# Editing a minibinder against a polyketide cyclase/dehydrase

The surface this binder covered was mostly oily: phenylalanines, leucines and a methionine spread across helices, strands and loops, with a threonine, a tyrosine and an arginine offering polar partners. It belonged to a polyketide cyclase/dehydrase from Nitrosopumilaceae. All structures and outcomes here were computed, and none was measured in an experiment.

Target sequence: MNEFRLIQNSVLPPNKIFEISVDIKNFHHILPNNFKSLKIIKNDKSEKIVIEKIKFLGFSTSVKTKHVIIPPSLHYVFILSGPLKGSFFIESYKKSEIGTAIIIDVYLKFFGFMNGFSFLNNYIIKRMSSVMGEFIKVAEIKVHSENFNNE

Starting binder, 69 residues: HLSKEELLKKLKEKFDQFRKEFFPDVDSPPLTLEALNRFEEENKERLAGNDTAGFTFFFIKDAYLSITQ

The binder's first helix lay against target Phe113, Phe117 and Phe119, while its third supplied the remaining contacts. Each trial edited the best design so far, called the parent.

## Trial 1: T52I and F55V

Predicted affinity decreased sharply with T52I and F55V. In the parent's third helix, Thr52 touched target Phe111, and Phe55 nestled among target Phe59, Pro83, Leu84, Phe110 and Met114. Valine may have been too small to replace that ring, but the variant could not be placed reliably and neither edit was tested alone.

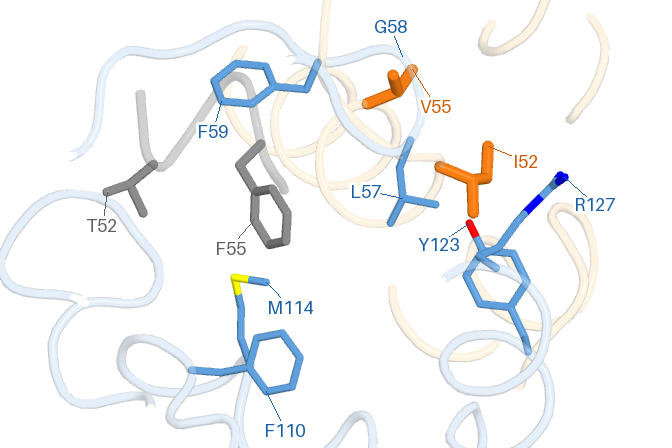
F55V and T52I overlaid on the parent's pose, with old side chains gray, new ones orange and target residues, including Phe59, Phe110 and Met114, blue. In every panel, a dashed line is a polar contact in that particular model; the discussion ignores those that don't recur across predictions.

## Trial 2: F22L and A63S

F22L with A63S made a far poorer predicted binder. Phe22, in the binder's first helix, had rested against target Phe113, and binder Ala63 against target Leu120 and Tyr123. Removing a ring or putting a hydroxyl beside oily neighbours could have hurt, though no dependable complex emerged.

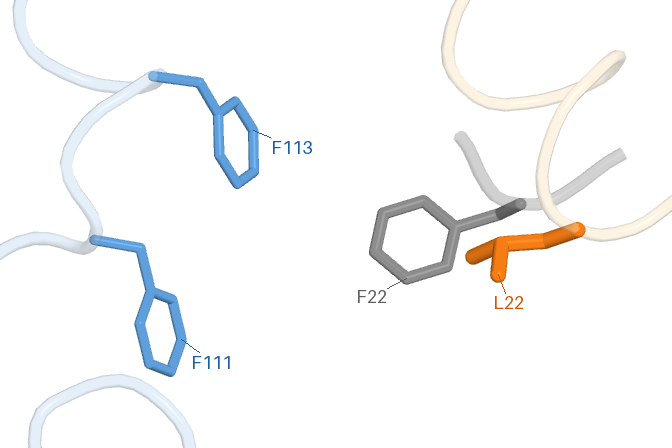
F22L beside target Phe111 and Phe113.

## Trial 3: F59Y and D62E

The F59Y and D62E variant came out far behind in the prediction, with its position uncertain. Binder Phe59 had sat among target Leu57, Phe117, Leu120, Tyr123 and Ile124, where a hydroxyl might be costly to bury. Binder Asp62 had formed a hydrogen bond to target Tyr123 and a salt bridge to target Arg127. Glutamate kept the charge, but its length may have spoiled the geometry.

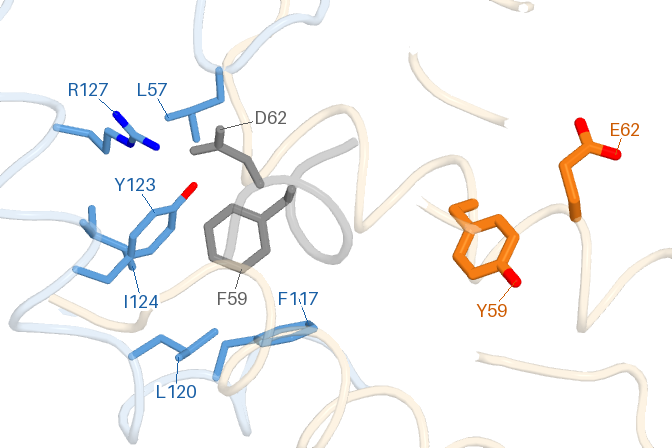
F59Y and D62E superimposed on the parent's pose, near target Phe117, Tyr123 and Arg127.

## Trial 4: F55K and F59W

Together, F55K and F59W were predicted to impair binding severely. Both of the binder's central phenylalanines were replaced, one by a charged side chain and one by a larger ring. Buried charge and crowding were plausible causes, but there was no trustworthy structure to check.

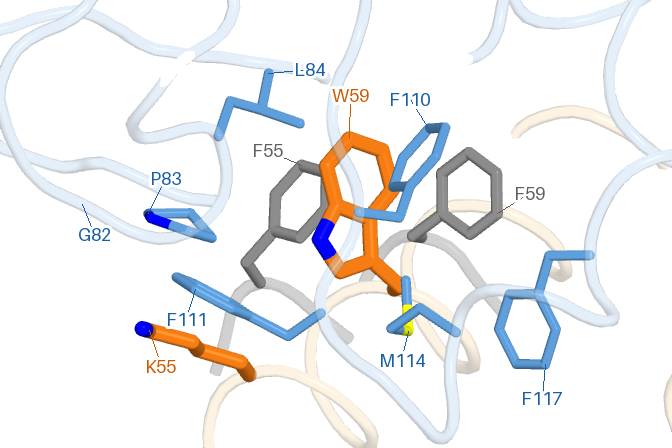
F59W and F55K with target Pro83, Phe110, Met114 and Phe117.

## Trial 5: F55H and D62V

Combining F55H and D62V caused a large decrease in predicted affinity. Histidine offered a smaller, more polar ring to an oily patch, while valine could not reproduce binder Asp62's polar bonds with target Tyr123 and Arg127. Either might have mattered, and the new contacts remained unresolved.

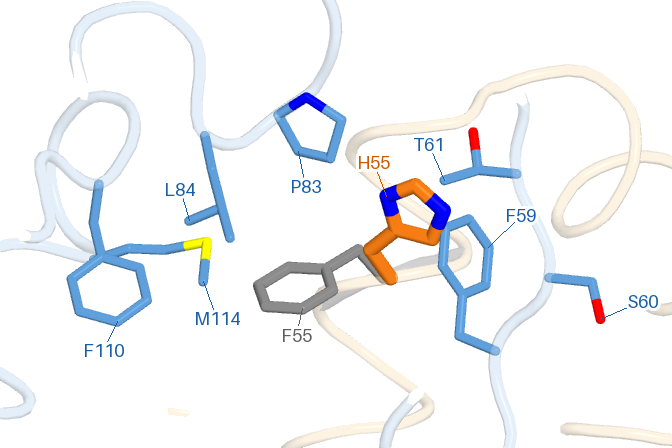
F55H laid over the parent's pose, near target Phe59, Pro83, Leu84 and Phe110.

## Trial 6: L11F and T56N

A much poorer predicted binder resulted from L11F and T56N. Binder Leu11 had only grazed target Phe117, Phe119 and Leu120, whereas binder Thr56 leaned on target Phe113 and Met114. Asparagine lacked threonine's methyl group, which perhaps suited those neighbours, but the variant found no convincing placement.

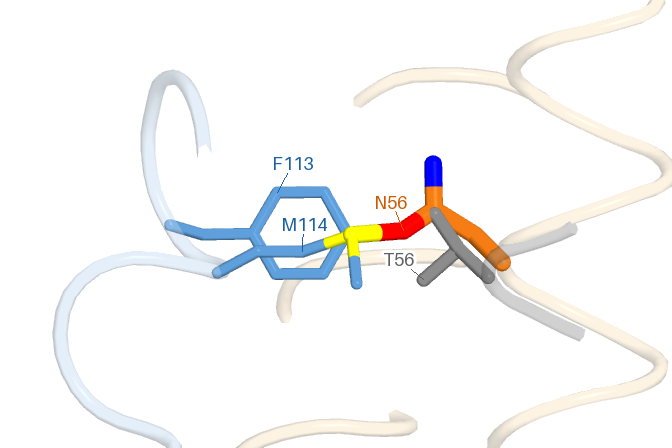
T56N next to target Phe113 and Met114.

## Trial 7: F58A and F59M

F58A and F59M left predicted affinity about the same, and the parent stayed. Binder Ala58 still touched target Phe59 and also reached target Leu57. Of the old ring's partners, binder Met59 kept only target Phe117, and hydrogen bonds to target Phe113 and Tyr123 disappeared. New packing, including binder Thr56 against target Phe117, may have compensated.

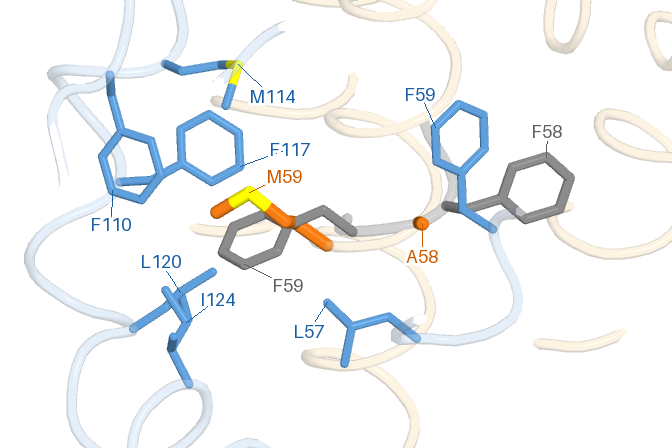
F59M and F58A among target Leu57, Phe59, Phe117 and Leu120.

## Trial 8: F55Y and I60M

With F55Y and I60M, the design fell far behind in the prediction and had no reliable arrangement. Tyrosine added a hydroxyl to a binder ring that had been in nonpolar surroundings. Flexible methionine replaced the branched binder Ile60, which had touched target Phe117. Either seemingly mild edit could have disturbed the fit.

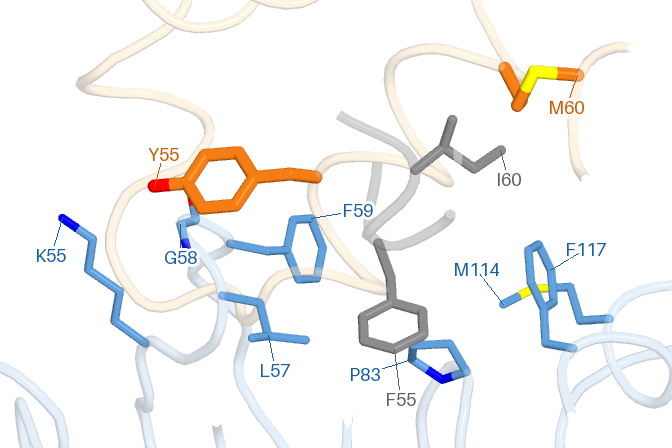
F55Y and I60M mapped onto the parent's pose, with target Phe59, Pro83, Met114 and Phe117.

## Trial 9: K14F and D51F

K14F plus D51F was predicted to impair binding greatly. Binder Lys14 had hydrogen-bonded to the backbone of target Phe113 and lain along target Gly116, Phe117 and Phe119. Its replacement packed against target Phe113, Met114 and Phe117. Binder Phe51 still met target Phe59 but lost aspartate's hydrogen bond to target Thr61. Binder Phe59 and Ile60 both left target Phe117, suggesting that the added rings disrupted existing packing.

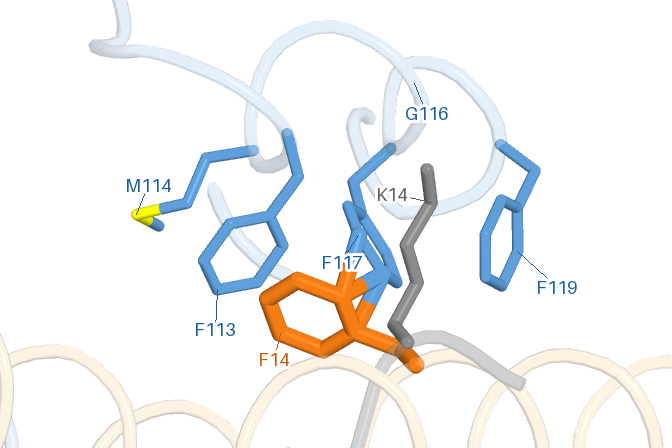
K14F near target Phe113, Met114, Phe117 and Phe119.

## Trial 10: D51E and S66H

Predicted affinity increased with D51E and S66H, and this variant became the parent. The longer binder Glu51 kept the hydrogen bond to target Thr61 while shifting its packing from target Phe59 to Gly82 and Pro83. Binder His66 retained serine's contact with target Tyr123 and added packing and a hydrogen bond with target Arg127. Extra reach at either site may have helped, although binder Lys14 lost its hydrogen bond.

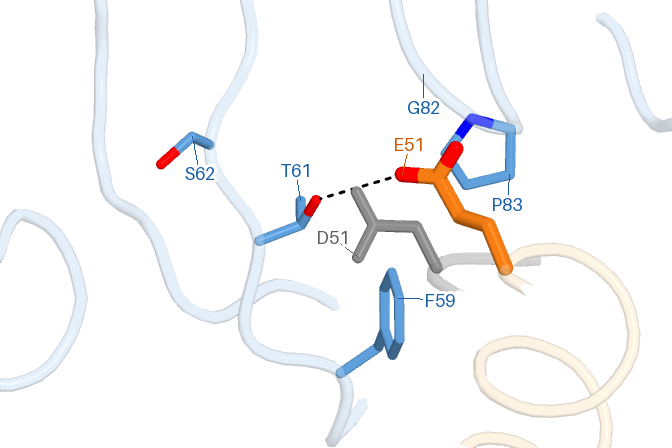
D51E beside target Phe59, Thr61, Gly82 and Pro83.

## Trial 11: K14Y and E51W

K14Y and E51W produced a far poorer predicted binder, which could not be positioned with confidence. Rings replaced the flexible binder lysine along target Phe113, Gly116, Phe117 and Phe119, and the glutamate bonded to target Thr61. As in trial 9, aromatic bulk seemed unwelcome at one or both sites.

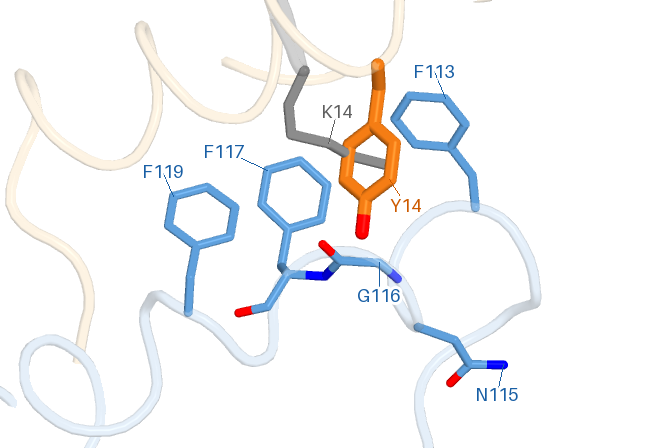
K14Y overlaid on the parent's pose, by target Phe113, Gly116, Phe117 and Phe119.

## Trial 12: K10Y and E51I

The K10Y and E51I pair came out roughly level in the prediction and was not kept. Binder Tyr10 touched target Phe119, as lysine had. Binder Ile51 gave up the bond to target Thr61 and packed against target Phe59 and Pro83, so that bond appeared dispensable in this combination.

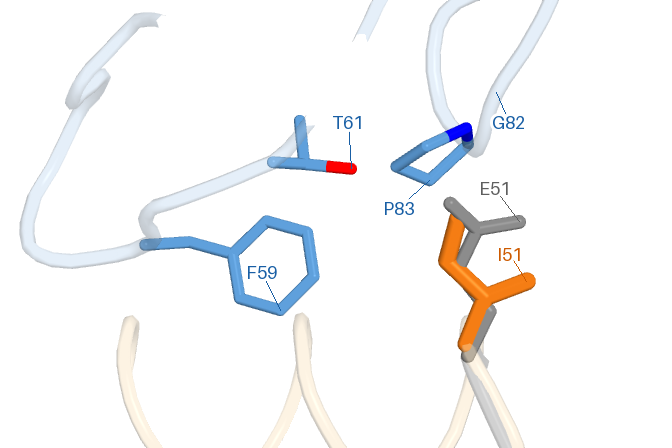
E51I with target Phe59, Thr61, Gly82 and Pro83.

## Trial 13: R19L and T52K

R19L and T52K were predicted to improve binding, and both were carried forward. Binder position 19, in the first helix, had no lasting target contact before or after. Binder Lys52 rested on target Phe111, as threonine had, while binder His66 stopped packing against target Arg127. These contacts did not explain the gain.

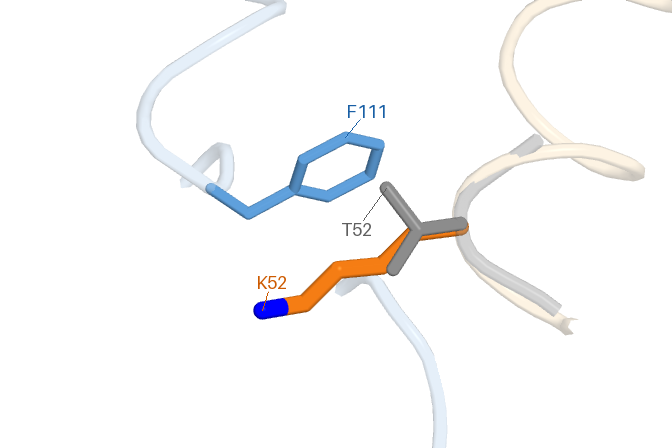
T52K beside target Phe111.

## Trial 14: E51V and K52M

Predicted affinity decreased after E51V and K52M, so the parent remained. Binder Val51 still touched target Pro83 but could not hydrogen-bond to target Thr61. Binder Met52 only brushed target Phe111, where lysine had packed, and binder Phe55 lost that ring too. A loosening of this end of the helix was a possible cause.

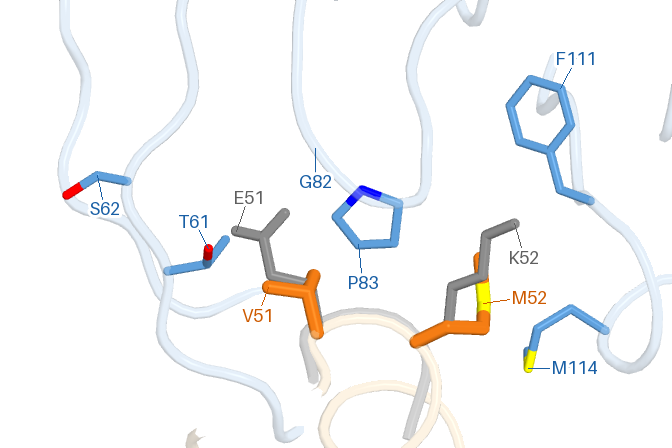
E51V and K52M near target Thr61, Pro83, Phe111 and Met114.

## Trial 15: L65E and T68F

The variant with L65E and T68F came out ahead in the prediction and became the parent. Neither position, near the end of the binder's third helix, consistently touched the target before or after. Elsewhere, binder Leu11, Glu51 and His66 gained packing against target Phe119, Phe59 and Arg127, respectively, while binder Lys14 left target Phe113 and binder Ala63 left target Leu120. The benefit was presumably indirect.

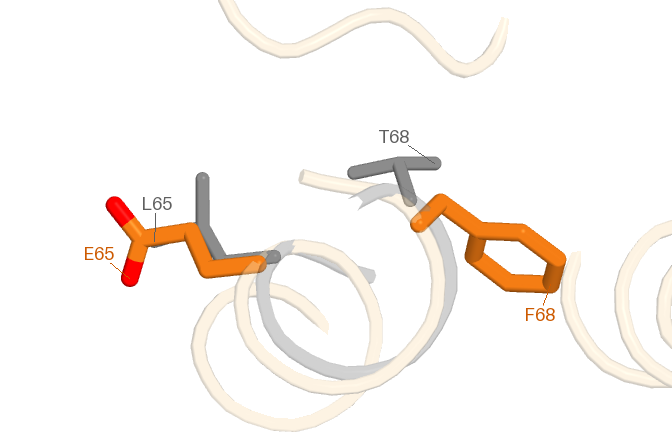
L65E and T68F, with no target residue near enough to draw.

## Trial 16: K14D and F22H

K14D with F22H decreased predicted affinity steeply, and neither was kept. The short, acidic binder Asp14 touched target Phe113 and Phe117 but lost lysine's contacts with target Gly116 and Phe119. Binder His22 did not hold the old contact with target Phe113, and binder Phe18 let go of it too, suggesting that the first helix had loosened.

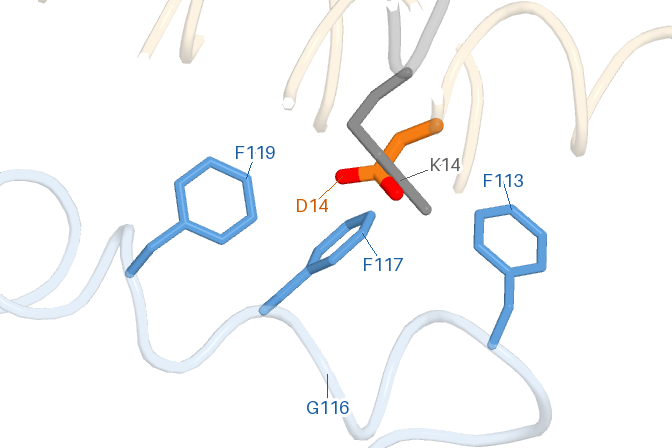
K14D among target Phe113, Gly116, Phe117 and Phe119.

## The final design and what the predictions favored

The best design came from trial 15 and carried R19L, D51E, T52K, L65E, S66H and T68F. It was a far better predicted binder than the start, with a confidently modelled interface.

Final sequence: HLSKEELLKKLKEKFDQFLKEFFPDVDSPPLTLEALNRFEEENKERLAGNEKAGFTFFFIKDAYEHIFQ

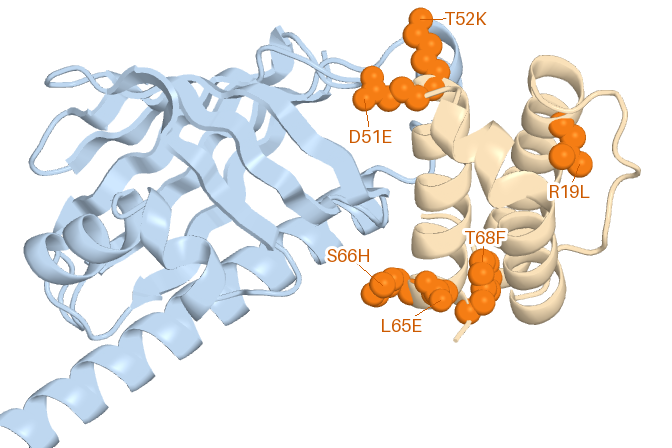
The whole final complex, with the target pale blue, the binder pale orange and side chains changed from the start as orange spheres.

Because edits came in pairs, preferences at single positions remained inferences. The predictions favored a nonpolar centre on the binder's third helix, with Phe55 against target Pro83, Leu84 and Phe110, and binder Phe59 against target Phe117, Leu120 and Ile124. Binder Thr56 and Ile60 supported it, and methionine at 59 was tolerated alongside Ala58. On the binder's first helix, they favored a long, flexible Lys14, with Phe18 and Phe22 meeting target Phe113.

Around that centre, the favored binder side chains were polar: Glu51 at target Thr61 (though isoleucine was tolerated), Lys52 at target Phe111, and Asp62 and His66 at target Tyr123 and Arg127. The predictions argued against replacing binder Phe55, Phe22, Lys14 or Asp62, enlarging the ring at binder position 59, or putting an aromatic side chain at 51.